# Side chains at the arginine-centred face of ferrous iron transport protein A

## The site and the starting binder

The most distinctive feature of this site is an arginine, set on a strand and reached by both chains of the antibody. It offers a positive charge for acidic side chains and a flat, extended surface for aromatic ones. The target is bacterial ferrous iron transport protein A (FeoA), a small protein associated with ferrous iron uptake. The binder is an antibody Fv, numbered sequentially along each chain.

Target sequence: MNFAEEKPLKSLIKIRPRKSAKIIRIAGGKNARLILGQLGIGVGSEVKVLRNAPFAGPILLENSGTSVAIGRGIAAKIIVEEI

Starting binder: VH: EVQLVESGGGLVQPGGSLRLSCAASGFTLSYYIMHWVRQAPGKGLEWVASIFSDGDITYYADSVKGRFTISADTSKNTAYLQMNSLRAEDTAVYYCAREVYYSGGGYTLAYWGQGTLVTVSS VL: DIQMTQSPSSLSASVGDRVTITCRASQSIEDELAWYQQKPGKAPKLLIYSASSLASGVPSRFSGSRSGTDFTLTISSLQPEDFATYYCQQSFDDKATFGQGTKVEIK

Predicted starting complex, target first:
């Protein structure tokens, strides 16, 4: 099998601060895809987690130099590969 | 070596229930998306369900929603398919498969078990 | 939901023939299509990923291409071991939808 990369997948809410991740799937349905698309985030996007505390509200990401905030309900349904 | 072994198939009456198991070895199941795909005798492949157990994320084909439940026990490195309210059209060989994704996008079902037969008949 | 329509459902061919199988998606899926080969009593085997990329260990007589929502699997010179059923599968969404399959038989 000719695989480019084969790394473990994680939910975005499990990526620690200062780590980067590539979006592999967005599992939150049309609503999640719409919200993320409006923020410039889709499958294949590389984001850096800036803030991720379980009780501290939204997850703060850096996407192409811009900070964006994602609610934890949506973020839990985003499947990523840690970079 | 990646290996997937299905079990739990058999003969069951319509309206009955059956639980299939997919024992994985050579990889950590919770790191990957797992699928069930079935094939009725003499027919094509039909995707049934998927699970990403790390995020408790599941998907189902419309034909099985409300009747089948995919799950995993990460301590046993095993995925399950609970099939309830079985019908004759559920008769098939059931395969489990592990997904592989590609950095350029897309995925394939690159690793398959050998399947387990479920027969739903009076 | 995305439907994959595969044609033909079966074909007969001789060793050495060029064989072409098509699959059409009901919407744009970009290059996110795979091709599988399945022999009786066996699990499917990956042939092509990302529409046109050859999987490891697959002979170069297999090739894949895309034109819009139409995808083609080509076997340039059919060999005895290529008599099998072929499936396309879209990977654009979270549902791994397969085409109906194409059985390639000895003429």
């Amino acid at each position: 099998m000719n695989f480019a990369e084969e790394k473990p997948l994680k939910s975005l809410i499990k990526i620690r601060p200062r780590k980067s991740a590539k979006i592999i799937r967005i599992a939150g349905g049309k609503n999640a895809r719409l919200i993320l698309g409006q923020l410039g985030i889709g499958v294949g996007s590389e984001v850096k987690v800036l803030r991720n505390a379980p009780f501290a509200g939204p997850i703060l990401l850096e996407n192409s130099g811009t900070s964006v905030a994602i609610g934890r309900g949506i973020a839990a349904k985003i499947i990523v590969e840690e970079i | 070596e990646v290996q997937l072994v299905e079990s739990g198939g058999g003969l069951v009456q319509p309206g009955g229930s059956l639980r299939l198991s997919c024992a994985a070895s050579g990889f950590t199941l919770s790191y990957y998306i797992m699928h069930w795909v079935r094939q009725a005798p003499g027919k094509g492949l039909e995707w049934v369900a998927s699970i990403f157990s790390d995020g408790d994320i599941t998907y189902y084909a419309d034909s099985v929603k409300g009747r089948f439940t995919i799950s995993a026990d990460t301590s046993k490195n095993t995925a399950y398919l609970q099939m309830n309210s079985l019908r004759a059209e559920d008769t098939a060989v059931y395969y489990c498969a592990r997904e592989v994704y590609y950095s350029g996008g897309g995925y394939t079902l690159a690793y398959w078990g050998q399947g387990t037969l479920v027969t739903v008949s009076s | 939901d995305i439907q994959m329509t595969q044609s033909p459902s079966s074909l007969s061919a001789s060793v050495g023939d060029r064989v072409t199988i098509t699959c059409r998606a009901s919407q744009s899926i970009e290059d996110e299509l795979a091709w599988y080969q399945q022999k009786p009593g066996k699990a499917p085997k990956l042939l092509i990923y990302s529409a046109s990329s050859l999987a490891s260990g697959v002979p170069s007589r297999f090739s894949g291409s895309r034109s819009g929502t139409d995808f083609t699997l080509t076997i340039s010179s059919l060999q005895p071991e290529d008599f099998a059923t072929y499936y396309c599968q879209q990977s654009f969404d979270d549902k791994a939808t397969f085409g109906q399959g194409t059985k390639v038989e000895i003429k």

The structures and binding outcomes below are all computed predictions, and no experiment has tested them. Binder residues are always given with their chain; a residue named without a chain belongs to the target.

The arginine is Arg25. In the starting model, heavy-chain Glu99 and light-chain Asp94 form salt bridges with it, while heavy-chain Ile33 and Tyr107 lie against it. Nearby, the loop from Glu6 to Ser11 meets all three heavy-chain CDRs, and Lys14, Lys30 and Arg33 add further positive charge. Each variant is compared with the best design so far, which at first is the starting binder.

## CDR-H2 and CDR-H3 across the Leu9 loop and Arg25

The first variant carries heavy-chain F52S. Phe52, in CDR-H2, lies against Leu9, Lys10 and Ile79. The F52S variant, set against the best design so far, is predicted to be a weaker binder of the target, so Phe52 stays. The model does not place Ser52 reliably; the likely reason is that a small polar side chain cannot replace the ring's nonpolar contact.

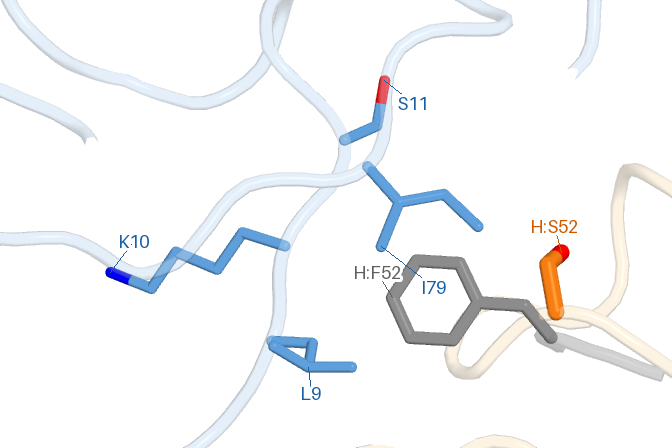
Heavy-chain F52S laid onto the earlier design's pose, with the old side chain in gray, the new one in orange and target residues Leu9, Lys10, Ser11 and Ile79 in blue. The close-ups each come from a single predicted structure, whose polar contacts are dashed; the description keeps to bonds found in a majority of the models.

The next edit is heavy-chain F52Y, at the same Leu9, Lys10 and Ile79 contact. The thing to know about F52Y is that it is predicted to weaken the interaction with the target, and the best design is unchanged. Tyr52 has no dependable modelled position. It keeps a ring, so the added polar hydroxyl is the probable difficulty in this largely nonpolar spot.

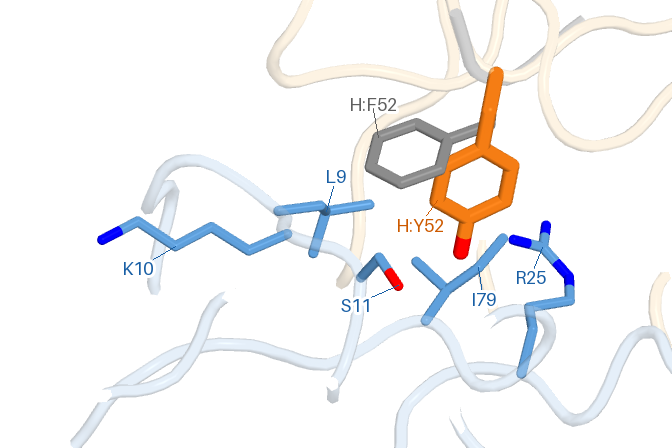
Heavy-chain F52Y laid onto the earlier design's pose, with target residues Leu9, Lys10, Ser11, Arg25 and Ile79.

Two CDR-H3 edits come together in the next variant, heavy-chain R98H and Y107N. Arg98 forms a salt bridge with Glu6, and Tyr107 lies against Arg25. The outcome of R98H with Y107N is a predicted loss of binding to the target, and neither edit is carried forward. Neither new side chain is placed with confidence. Losing positive charge near Glu6 and an aromatic ring near Arg25 could each contribute, and this variant cannot separate them.

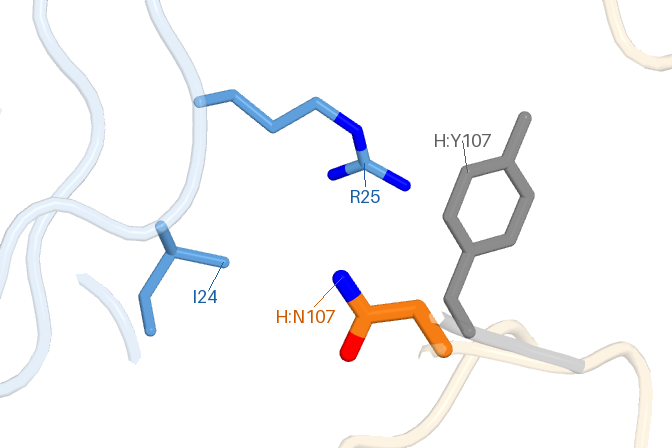
Heavy-chain Y107N laid onto the earlier design's pose, with target residues Ile24 and Arg25.

Heavy-chain F52N is paired with A110V. Phe52 makes the contacts already described, and Ala110, in CDR-H3, touches Phe3. Bearing the F52N and A110V substitutions, the binder is predicted to bind the target less strongly, and the best design stands. The positions of Asn52 and Val110 are both uncertain. Asn52 is polar where Phe52 was nonpolar, a plausible cause, though the share due to Val110 is unknown.

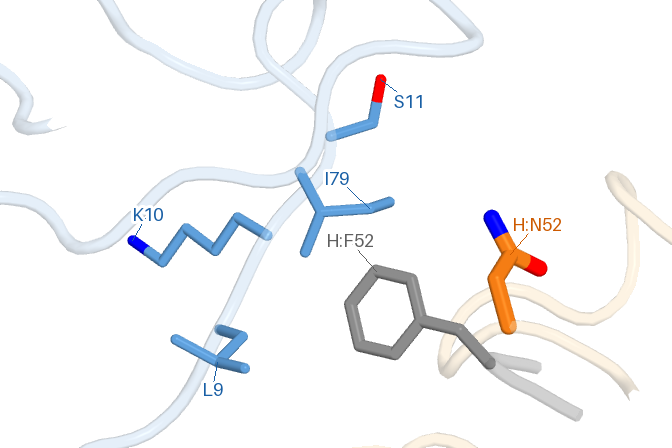
Heavy-chain F52N, with target residues Leu9, Lys10, Ser11 and Ile79.

Next come heavy-chain I57V and V100G. Ile57, in CDR-H2, packs against Ala27, Lys77 and Ile79; Val100, in CDR-H3, makes only slight contact with Glu6. The I57V and V100G variant, set against the best design so far, is predicted to be a weaker binder, and both edits are dropped. No reliable placement is available for either new residue. Both edits remove nonpolar bulk, which may be the reason, but their effects are not separated.

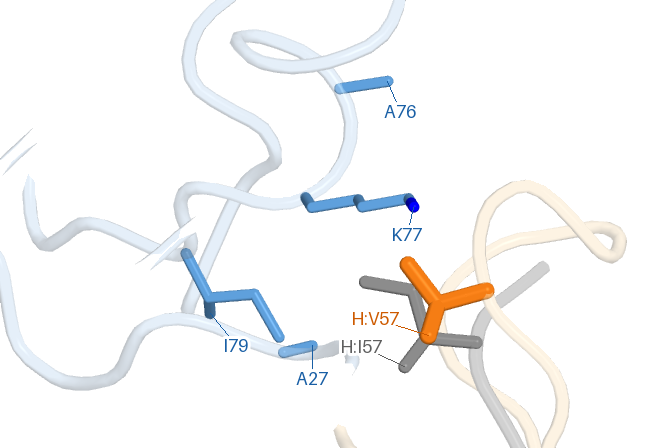
Heavy-chain I57V, with target residues Ala27, Ala76, Lys77 and Ile79.

Heavy-chain Y101I is a single edit in CDR-H3. Tyr101 packs against Leu9, Ile24 and Glu81, and its side chain hydrogen-bonds to Glu81 and to the backbone of Lys7. The thing to know about Y101I is that it is predicted to weaken the interaction with the target, so Tyr101 is retained. Ile101 is not confidently positioned, but it has no polar group with which to make those hydrogen bonds, and that probably matters.

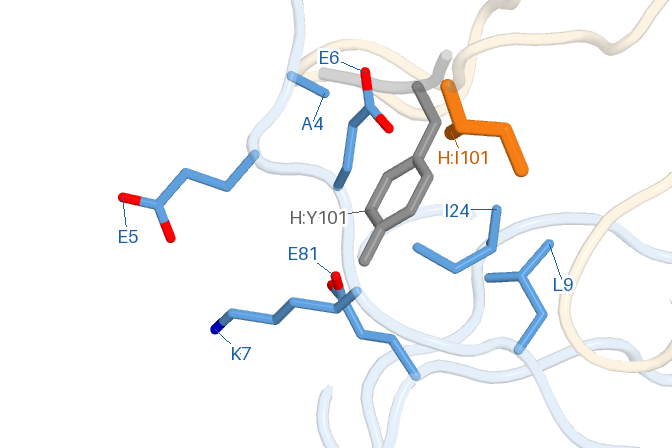
Heavy-chain Y101I, with target residues Ala4, Glu5, Glu6, Lys7, Leu9, Ile24 and Glu81.

## CDR-H1 beside Pro8

The edit here is heavy-chain Y31L. Tyr31 rests on Pro8, and its backbone hydrogen-bonds with the backbone of Leu9. The outcome of Y31L is a predicted loss of binding to the target, and the best design does not change. The model is unsure where Leu31 sits. The likely cost is the aromatic ring, which suits a proline surface better than a smaller aliphatic side chain.

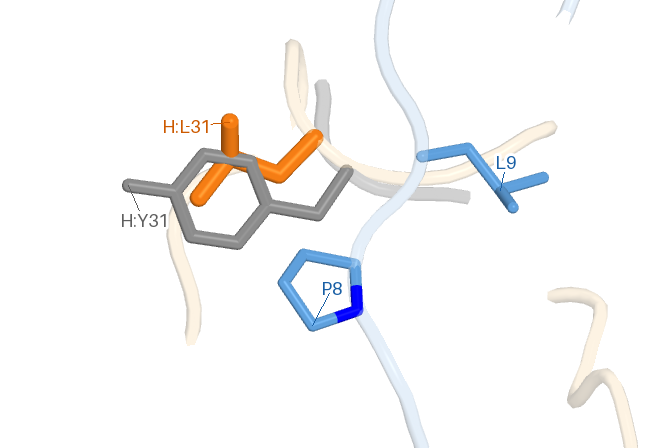
Heavy-chain Y31L, with target residues Pro8 and Leu9.

The same heavy-chain Y31L edit returns alongside light-chain L54F. Tyr31 has the contacts just given, while light-chain Leu54, in CDR-L2, has no steady contact with the target. Bearing the Y31L and L54F substitutions, the binder is predicted to bind the target less strongly, and neither edit is kept. Neither replacement is placed with confidence. Loss of the Tyr31 ring remains a sufficient explanation, since Y31L alone also has a predicted loss.

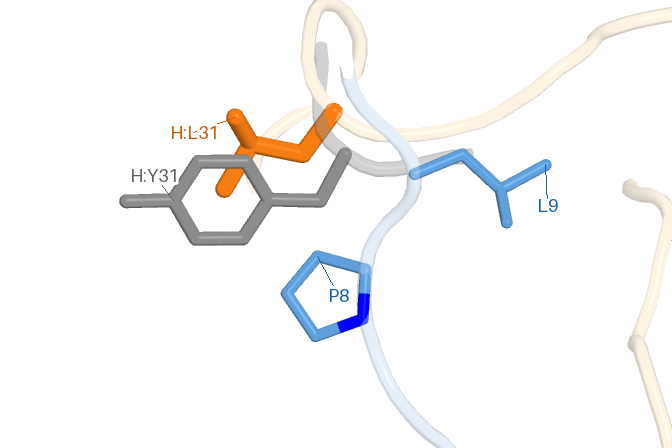
Heavy-chain Y31L in the variant that also carries light-chain L54F, with target residues Pro8 and Leu9.

## CDR-H2 near Ala27 and Lys77

Heavy-chain Y59H changes a CDR-H2 residue that packs against Ala27. The Y59H variant, set against the best design so far, is predicted to be a stronger binder of the target, and it becomes the new best design. The contacts do not explain this gain: His59 only grazes Ala27, and the salt bridge between light-chain Asp94 and Arg33 disappears.

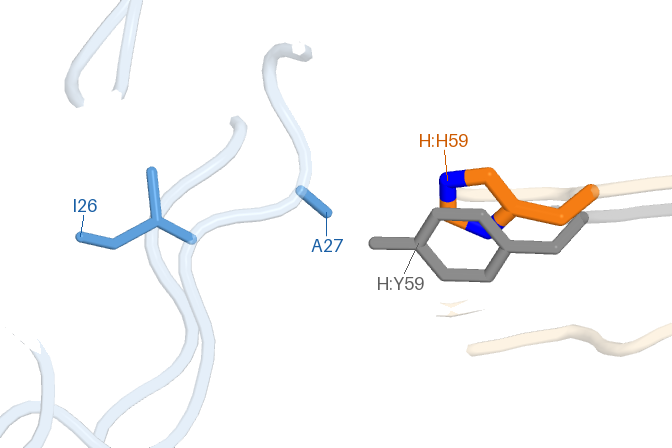
Heavy-chain Y59H, with target residues Ile26 and Ala27.

With His59 now in place, heavy-chain Y31N is combined with D56S. Tyr31 still packs on Pro8 and pairs with Leu9 through its backbone; Asp56, in CDR-H2, has only a marginal contact with Lys77. The thing to know about Y31N with D56S is that it is predicted to weaken the interaction with the target by a large margin, so the His59 design remains the best. The new side chains are not reliably placed. Asn31 lacks the aromatic ring and Ser56 lacks the negative charge, but the pair does not show how much each matters.

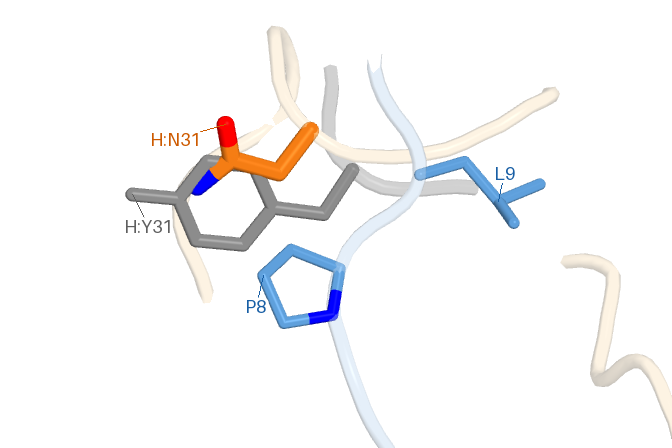
Heavy-chain Y31N, with target residues Pro8 and Leu9.

## Aromatic side chains around Arg25

Heavy-chain I33F and Y107W enter together. In the His59 design, Ile33 packs on Leu9 and Ile79, and Tyr107 on Arg25. The outcome of I33F with Y107W is a predicted gain in binding to the target, and both edits are carried forward. The binder shifts in the model. Phe33 now covers Arg25, Ala27 and Ile79, Trp107 stays on Arg25, and heavy-chain Tyr101 joins them there. Several hydrogen bonds in CDR-H1 and CDR-H2 are lost. Greater aromatic coverage of Arg25 is a reasonable explanation, with the credit undivided.

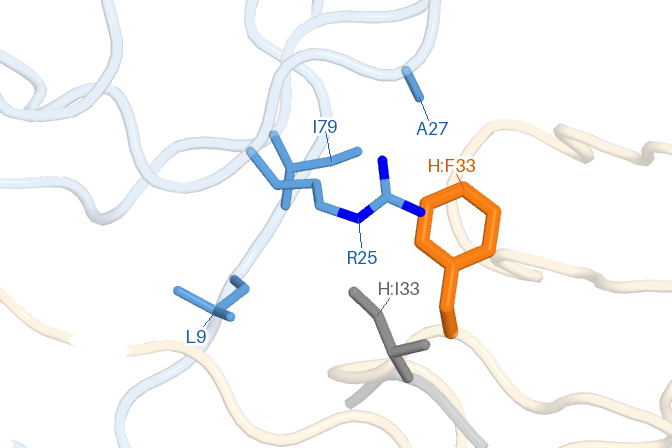
Heavy-chain I33F, with target residues Leu9, Arg25, Ala27 and Ile79.

Heavy-chain W107K then changes the residue just introduced against Arg25. Bearing the W107K substitution, the binder is predicted to bind the target much less strongly, and Trp107 stays. Lys107 still touches Arg25, but places a like charge beside it. The pose moves, and heavy-chain Tyr101 leaves Arg25 while heavy-chain Asp54 no longer packs on Lys10. Charge repulsion is the likely cause.

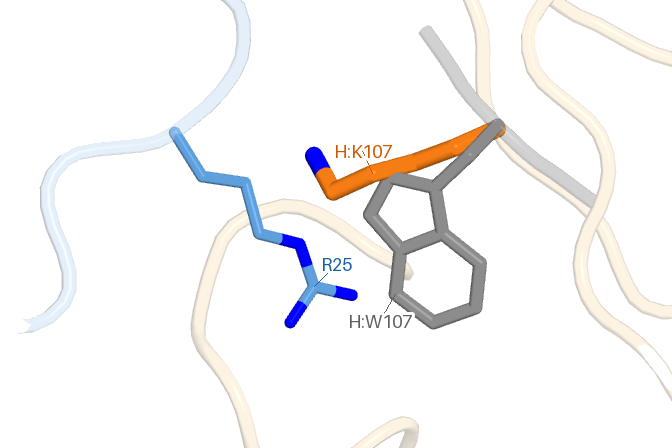
Heavy-chain W107K, with the old binder laid onto the new pose and target residue Arg25.

Heavy-chain Y31A and F33L are the next pair. Tyr31 now packs on Glu6, Lys7 and Pro8; Phe33 covers Arg25, Ala27 and Ile79. The Y31A and F33L variant, set against the best design so far, is predicted to be a far weaker binder, and neither edit is kept. Ala31 still touches Pro8 and regains the backbone bond with Leu9, while Leu33 reaches only Ile79. Heavy-chain Tyr101 also leaves Arg25. Both edits remove an aromatic ring, which probably accounts for the loss, in unknown proportions.

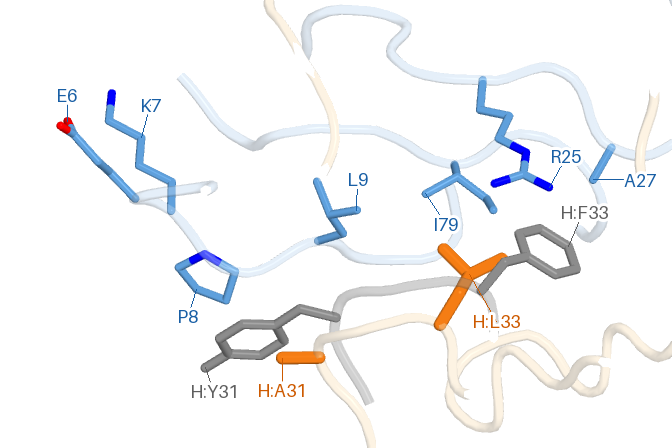
Heavy-chain Y31A and F33L, with target residues Glu6, Lys7, Pro8, Leu9, Arg25, Ala27 and Ile79.

## The light chain and Lys30

Heavy-chain S53P, in CDR-H2, is joined by light-chain Q27W, in CDR-L1. Neither Ser53 nor Gln27 makes steady contact with the target. The thing to know about S53P with Q27W is that it is predicted to strengthen the interaction with the target, and the variant becomes the best design so far. Pro53 still makes no steady contact. Light-chain Trp27 packs on Lys30, as does light-chain Phe92, and aromatic rings suit a lysine's positive charge. That favors Trp27 as a contributor, without excluding Pro53.

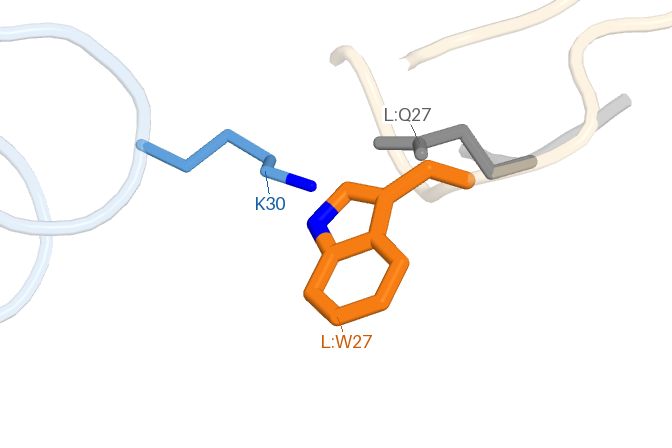
Light-chain Q27W, with target residue Lys30.

## Heavy-chain positions 33, 57, 52 and 99

Heavy-chain F33V and I57V shorten two neighbouring side chains. In the current best design, Phe33 packs on Arg25 and Ala27, and Ile57 on Lys77. The outcome of F33V with I57V is a large predicted loss of binding to the target, and both edits are dropped. Val33 barely reaches Ile79, and Val57 moves to Ala76. Heavy-chain Phe52 slides from Leu9 and Lys10 to Ala27 and Lys77, and a new salt bridge from heavy-chain Asp56 to Lys14 does not compensate. Lost nonpolar bulk is the likely reason, shared between the edits in a way the model does not reveal.

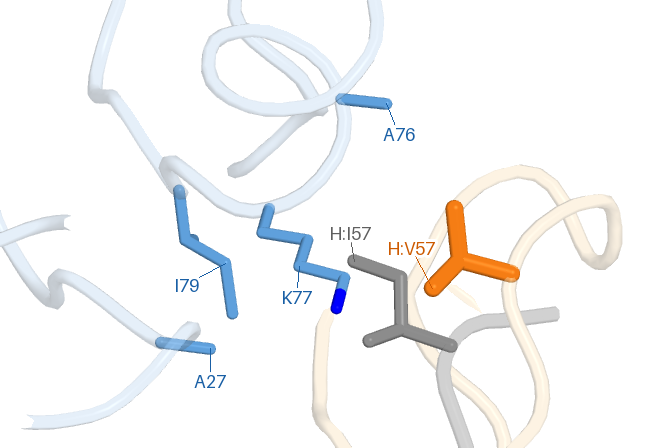
Heavy-chain I57V, with target residues Ala27, Ala76, Lys77 and Ile79.

Heavy-chain F52L is paired with E99R. Phe52 packs on Leu9, Lys10 and Ile79, and Glu99 forms a salt bridge with Arg25. Bearing the F52L and E99R substitutions, the binder is predicted to bind the target far less strongly, and the best design is unchanged. Leu52 keeps Lys10 and Ile79 but loses Leu9. Arg99 sets a like charge near Arg25, and heavy-chain Phe33 leaves that residue. Swapping attraction for repulsion is a likely contributor, though the smaller Leu52 may also cost binding.

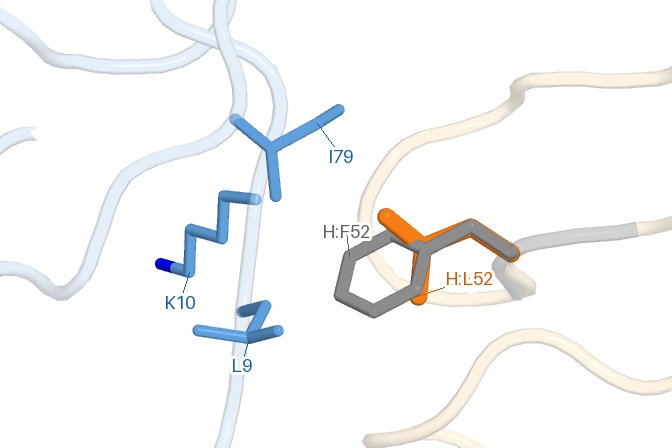
Heavy-chain F52L, with the old binder laid onto the new pose and target residues Leu9, Lys10 and Ile79.

## The best design

The overall best is the design carrying heavy-chain I33F, S53P, Y59H and Y107W with light-chain Q27W. It is predicted to bind far more strongly than the starting binder, and its modelled interface is held with moderate confidence.

Best design: VH: EVQLVESGGGLVQPGGSLRLSCAASGFTLSYYFMHWVRQAPGKGLEWVASIFPDGDITHYADSVKGRFTISADTSKNTAYLQMNSLRAEDTAVYYCAREVYYSGGGWTLAYWGQGTLVTVSS VL: DIQMTQSPSSLSASVGDRVTITCRASWSIEDELAWYQQKPGKAPKLLIYSASSLASGVPSRFSGSRSGTDFTLTISSLQPEDFATYYCQQSFDDKATFGQGTKVEIK

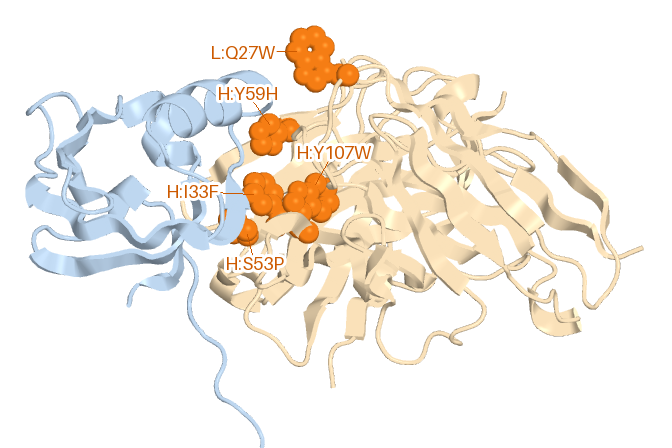
The whole final complex, with the target in pale blue, the binder in pale orange and the side chains that differ from the start shown as orange spheres.

## What this target wants from a binder

The predictions favor surrounding Arg25 with aromatic side chains and negative charge. Heavy-chain position 107 wants a large aromatic: lysine there is clearly unfavorable in the model, while the gain with tryptophan came alongside Phe33. Position 33 appears to want phenylalanine, although every test of it included a second edit. Heavy-chain Glu99 and light-chain Asp94 supply the acidic partners, and positive charge beside Arg25 is best avoided.

Along the Glu6 to Ser11 loop, heavy-chain position 52 favors phenylalanine. Serine and tyrosine are each predicted to be worse alone, and asparagine and leucine are worse in combinations. Position 31 favors tyrosine beside Pro8, with leucine the only replacement tested alone. Tyrosine at 101 is preferred to isoleucine, consistent with a need for both ring and hydroxyl. Heavy-chain Asp54, never varied, contributes a modelled salt bridge to Lys14.

At the edge, isoleucine at heavy-chain 57 looks preferable to valine, but only from paired edits. Histidine at 59 is favored over tyrosine for reasons the contacts leave open, even though it hydrogen-bonds to the backbone of Ala27 in the final model. On the light chain, aromatic residues at 27 and 92 suit Lys30, while Glu30 and Glu32 form modelled salt bridges with Arg33. Those two acids were not varied, so their value is inferred from the final model alone.